# Substitutions at a nanobody interface with a DUF1652 protein

The target was a DUF1652 domain-containing protein from Pseudomonas.

Target sequence: MEIPYPLFKELVEDEFQGMSCHCALNQDRTATLAFRLNDPKRTAYEIPAIDFASASYWDLSLLIIDLRNHLEAVEAHASLRLSA

Starting nanobody, numbered sequentially along the chain: QVQLVESGGGLAQAGGSLRLSCAASGRTFSSYTMAWFRQPPGKEREFVAAGSPSGTLTYYADSVKGRFTISRDNAKNTVYLQMNSLKPEDTAVYYCAAGENPFTRRPEYFDYWGQGTQVTVSS

Modelled complex:
């Protein structure tokens, strides 16, 4: 079963509301996630082109955990990352 | 730049096992999704398996679920594909690929590719 874009958008934006997550649909039907990290030296962080439509609900659960771990590592290094 | 080199291919009998390795060189291996694709004789390249940078998210083509396992060792900059219960239809050139997208089966979202390793499964 394909995950509808509105459901995917609501899920990730709610999960990462504390980082001001914004989910945008790309023309190739993938999604780009943009985050505002709570670090005064950071402006934005993007993860482009997630193929949400081919995901199962289990895939989405693991993706959320993976994103949480990755974003925590980025914040822990306190490094400025360029983004679009 | 990332360079990828596959190894571990060869001849196996149906029901047998092989383990493929993909050694990565260059910066930021730990930031890439690593994937395996394969190209059977006379067919287009198809997705096999992938693992996100942390290794938390792994996903597979339906044809290999339960038989193949992807894993990674970020300390060694290496990704593995354990192939069990091999079938003749698993015969293909297997390619290692790397990209920044944590979840995709589409080859166009993988920026770096190895040259491939041949796997042949006899009946």
């Amino acid at each position: 079963m394909e995950i509808p874009y509105p459901l995917f958008k609501e899920l990730v934006e709610d999960e990462f509301q504390g980082m001001s997550c914004h989910c945008a649909l790309n023309q190739d039907r993938t999604a780009t996630l943009a985050f505002r990290l709570n670090d005064p030296k950071r402006t934005a962080y993007e993860i482009p082109a997630i193929d949400f439509a081919s995901a199962s609900y289990w895939d989405l659960s693991l993706l959320i955990i993976d994103l949480r771990n990755h974003l925590e590592a980025v914040e822990a290094h306190a490094s400025l990352r360029l983004s679009a | 730049q990332v360079q990828l080199v596959e190894s571990g291919g060869g001849l196996a009998q149906a029901g047998g096992s092989l383990r493929l390795s993909c050694a990565a060189s260059g910066r930021t291996f730990s930031s890439y999704t690593m994937a395996w694709f394969r190209q059977p004789p006379g067919k287009e390249r198809e997705f096999v398996a992938a693992g996100s940078p942390s290794g938390t998210l792994t996903y597979y083509a339906d044809s290999v679920k339960g038989r193949f396992t992807i894993s990674r060792d970020n300390a060694k900059n290496t990704v593995y594909l354990q192939m069990n219960s091999l079938k003749p239809e698993d015969t293909a050139v297997y390619y290692c690929a790397a990209g920044e997208n944590p979840f995709t089966r589409r080859p166009e979202y993988f920026d770096y590719w190895g040259q491939g390793t041949q796997v042949t499964v006899s009946s």

All structures and binding effects were predicted by evaluating computer-built interfaces, and none was measured.

## CDR3 and the target loop around A49

In trial 1, introducing N to R at position 101 of the binder decreased its predicted affinity. N101 had hydrogen-bonded to the backbone of target A49, whereas the variant could not be placed reliably. A long, charged side chain may have been hard to accommodate there.

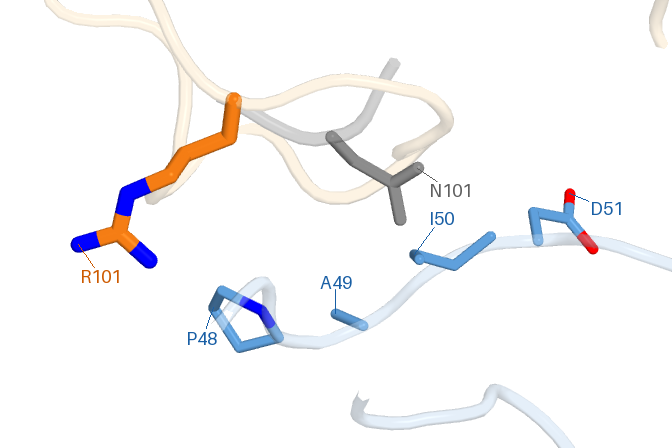
N (gray) to R (orange) at position 101, with target P48, A49, I50 and D51 in blue. The close-ups each come from a single predicted structure, whose polar contacts are dashed; only those that persist from model to model count as bonds in the text.

In trial 2, the model suggested that N to H at position 101 left affinity higher than before. Histidine traded the A49 bond for one to the backbone of target P48 and packed against I47, P48 and I50, probably because its ring offered both a polar edge and a flat face. The binder also shifted: P102 left target L63 for H70, F103 reached target F52, and R105 met target D51. This variant became the parent sequence, the basis for further substitutions and comparisons.

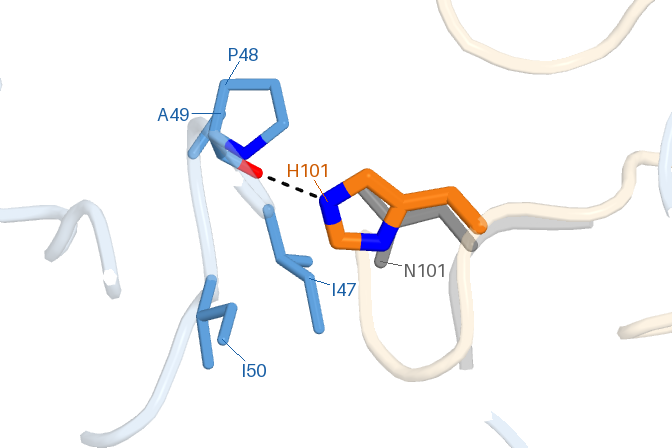
N to H at position 101 near target I47, P48, A49 and I50, with the old binder overlaid on the new pose.

According to the calculations for trial 3, F to M at position 103 appeared to boost binding. Methionine kept the backbone-to-backbone hydrogen bond with target D51 and the packing against D51, S54, A55 and L63, but gave up I50 and F52. Its flexible chain may have fitted better than a rigid ring, although the contacts alone did not explain the gain. M103 was carried forward.

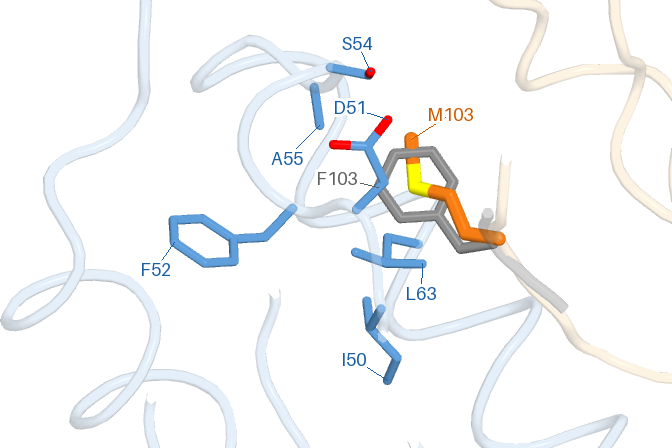
F to M at position 103, with target I50, D51, F52, S54, A55 and L63.

## The CDR2 and CDR3 flanks

Trial 4's variant, L to V at position 57, was predicted to bind far worse. This CDR2 leucine had rested against the target helix at D59 and L63. With valine, no dependable complex emerged, leaving the cause unclear.

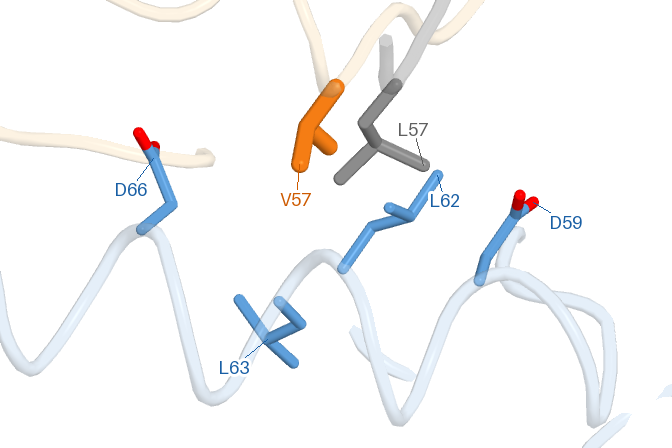
L to V at position 57, with target D59, L62, L63 and D66.

Introducing Y to W at position 109 in trial 5 sharply decreased modelled affinity. The CDR3 tyrosine had lain against target P48 and A49, and the variant's placement was uncertain. The larger ring system may not have fitted against this loop.

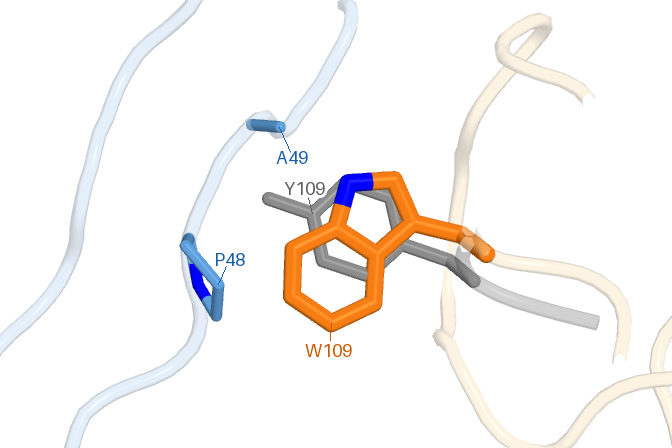
Y to W at position 109, with target P48 and A49.

For trial 6, the model suggested that L to E at position 57 left affinity much lower. It gave no trustworthy geometry, but replacing leucine plausibly put a negative charge beside the target's acidic D59 and nonpolar L63.

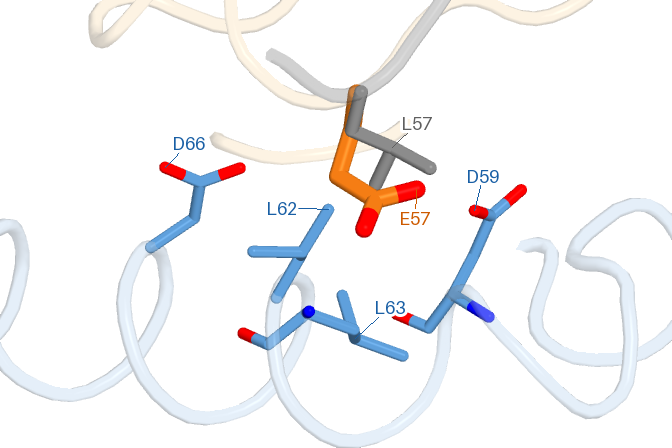
L to E at position 57, with target D59, L62, L63 and D66.

In trial 7, Y to N at position 109 appeared to compromise predicted binding severely. The variant had no well-defined binding mode. Small, polar asparagine probably could not replace the ring's packing against target P48 and A49.

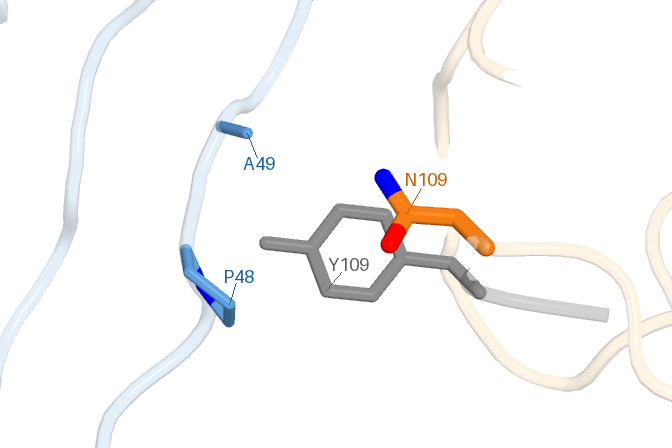
Y to N at position 109, with target P48 and A49.

With S to D at position 52, the trial 8 variant was expected to bind much worse. The CDR2 serine had hydrogen-bonded to target D66. The new arrangement was unresolved, but exchanging a hydroxyl donor for a carboxylate likely set like charges against each other.

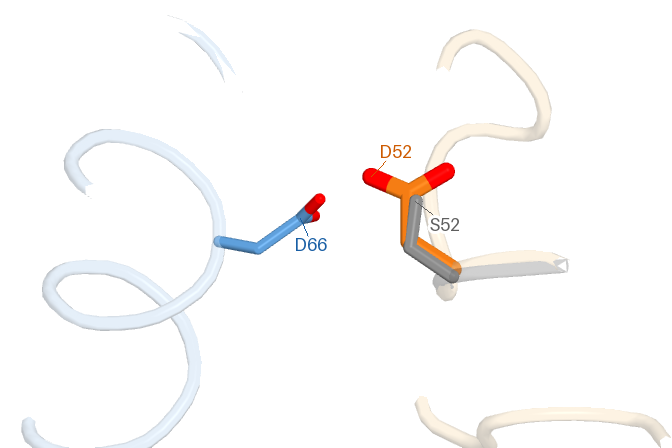
S to D at position 52 near target D66, with the variant overlaid on the parent's pose.

Introducing Y to D at position 109 in trial 9 greatly decreased computed affinity. No reliable structure showed what replaced the contacts with target P48 and A49. Like asparagine, aspartate offered little nonpolar surface, and burying its charge may have been costly.

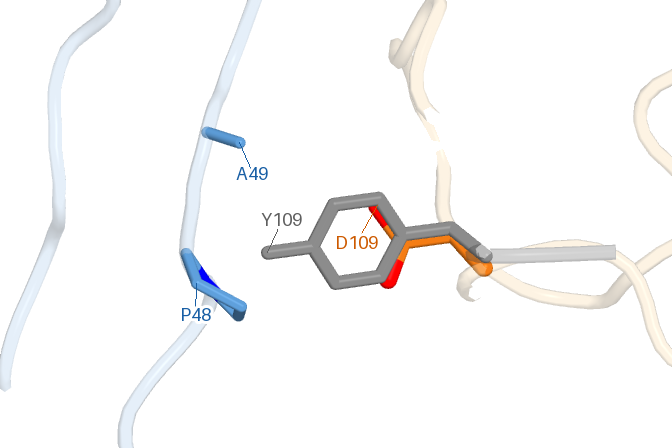
Y to D at position 109, with target P48 and A49.

## Around the target's D51, D66 and D28

In trial 10, the model put affinity far lower after R to L at position 105. Arginine had packed against target D51, formed a salt bridge with it and hydrogen-bonded to target S54. The variant could not be positioned with confidence, perhaps because leucine's side chain could supply neither polar interaction.

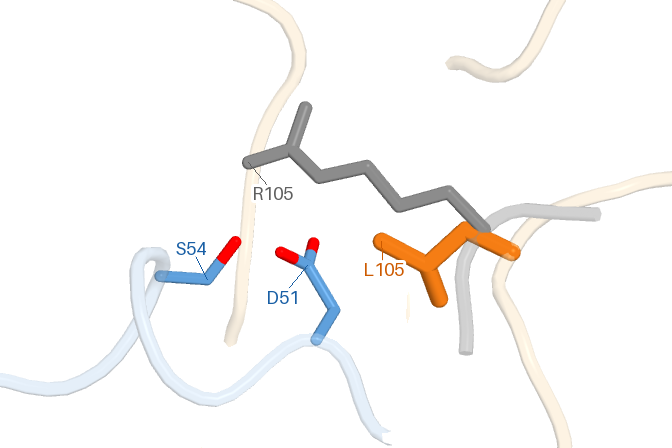
R to L at position 105 near target D51 and S54, with the variant overlaid on the parent's pose.

By the calculations for trial 11, P to H at position 53 appeared to weaken binding greatly. Proline had only grazed target D66, and histidine's contacts were uncertain. So light a contact did not explain the loss; proline may instead have helped shape CDR2.

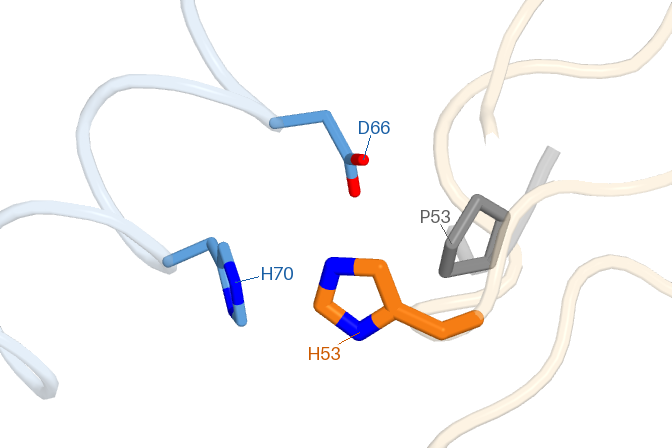
P to H at position 53, with target D66 and H70.

The trial 12 variant, H to V at position 101, was predicted to bind far worse. Histidine had packed against target I47 and I50 while bonding to the P48 backbone, and valine yielded no convincing complex. Hydrophobic character alone seemed insufficient here.

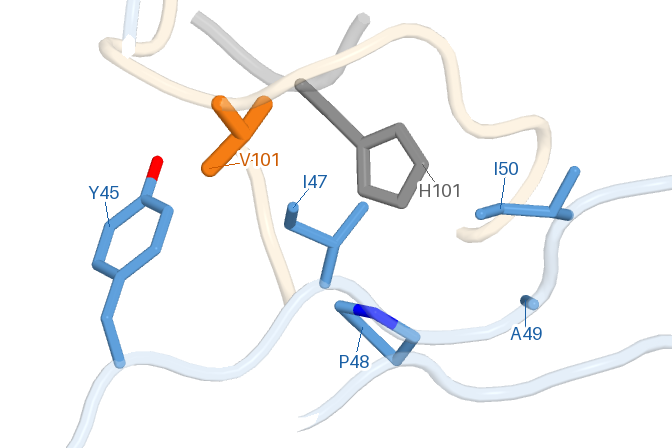
H to V at position 101, with target Y45, I47, P48, A49 and I50.

Introducing P to N at position 53 in trial 13 decreased predicted affinity. Asparagine, like proline, merely brushed target D66, and the differences arose in CDR3. Binder T104 gained a hydrogen bond to the backbone of target A49, while H101 lost its hold on target I47, P48 and I50. Position 53 therefore seemed to influence how the binder sat as a whole.

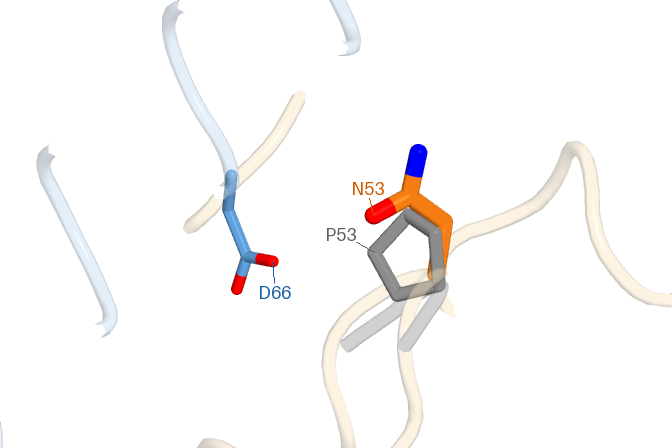
P to N at position 53, with target D66.

For trial 14, the model suggested that R to Y at position 106 left affinity much lower. Arginine had formed a salt bridge with target D28 and leaned on A49. The variant's orientation was doubtful, but losing the positive charge was a likely cause. The parent sequence still carried only the H101 and M103 substitutions.

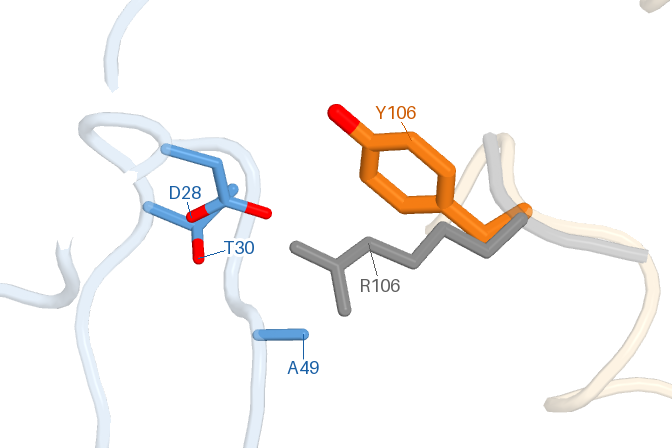
R to Y at position 106 near target D28, T30 and A49, with the variant overlaid on the parent's pose.

## The target surface from D51 to D66

In trial 15, T to Y at position 56 appeared to boost computed binding. Both residues packed against target L62, which the aromatic ring may have covered more fully. Binder S54 also gained a hydrogen bond from its backbone to target D66. Y56 joined the parent sequence.

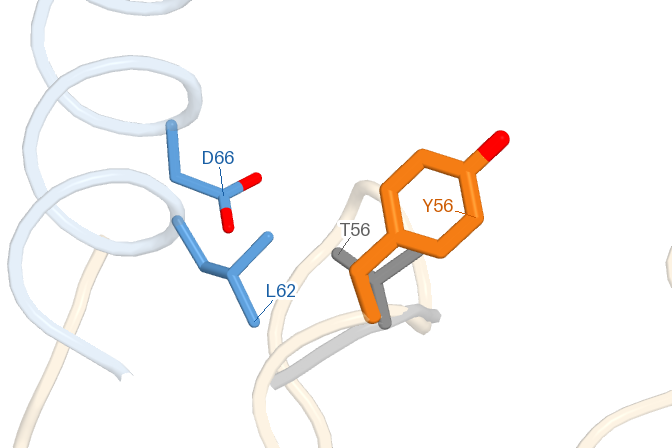
T to Y at position 56, with target L62 and D66.

With R to K at position 105, the trial 16 variant was expected to bind worse. Lysine preserved the packing against target D51 and the hydrogen bond to target S54, but lost the D51 salt bridge. Arginine's reach and broad guanidinium group seemed to matter beyond charge alone, and R105 stayed.

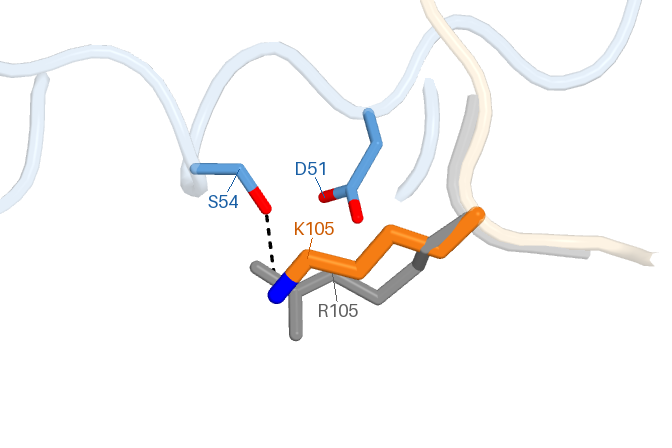
R to K at position 105, with target D51 and S54.

Introducing L to V at position 57 in trial 17 increased predicted affinity. Valine kept leucine's contacts with target D59 and L63 and added L62, while binder M103 picked up target I50. The same substitution had fared far worse in trial 4, when the parent sequence differed only in having T56. The neighboring tyrosine may have seated CDR2 so that a shorter side chain fitted. V57 was retained.

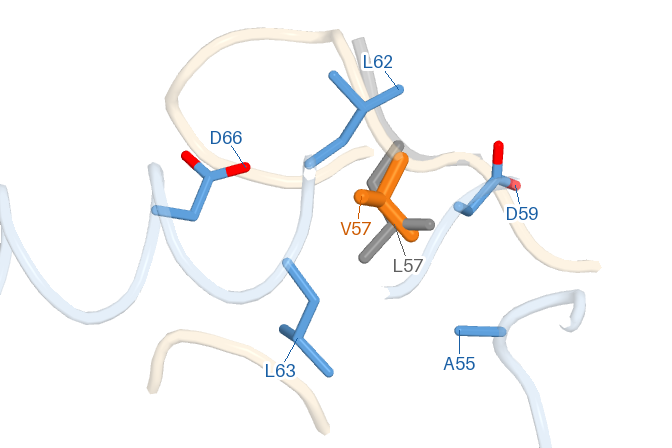
L to V at position 57, with target A55, D59, L62, L63 and D66.

## The whole interface

The best design combined Y56, V57, H101 and M103. Its interface was modelled with confidence, and it was predicted to bind far better than the starting nanobody.

Final sequence: QVQLVESGGGLAQAGGSLRLSCAASGRTFSSYTMAWFRQPPGKEREFVAAGSPSGYVTYYADSVKGRFTISRDNAKNTVYLQMNSLKPEDTAVYYCAAGEHPMTRRPEYFDYWGQGTQVTVSS

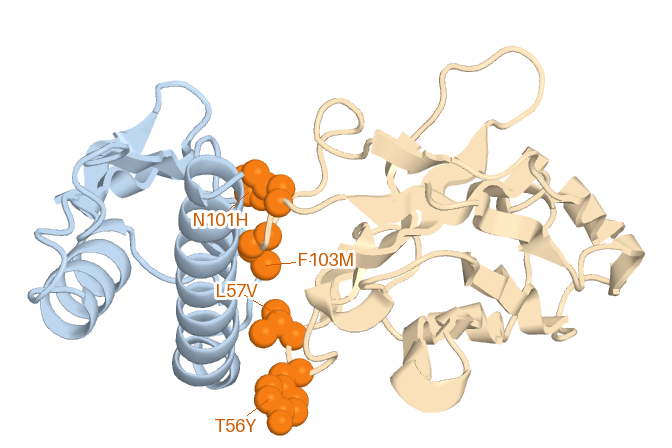
The final complex, with the target pale blue, the binder pale orange and the side chains that differ from the start as orange spheres.

In CDR3, the predictions favored combining packing with hydrogen bonds to the target backbone. Histidine at 101 did this at target I47, P48 and I50, and flexible methionine at 103 packed between target I50, A55 and L63 while its backbone bonded to D51. P102, never varied, lay against target I47, L67 and H70. Arginines were preferred at 105 and 106, opposite target D51 and D28, as was tyrosine at 109 against target P48 and A49.

In CDR2, the predictions favored keeping serine at 52, which bonded to target D66 alongside the untested binder S54, and proline at 53. The helix surface around target L62 and L63 suited tyrosine at 56 and an aliphatic residue at 57, with valine preferred only alongside Y56. The predictions argued against acidic residues at 52 or 57, arginine or valine at 101, tryptophan or small polar residues at 109, and giving up the salt bridges to target D51 and D28.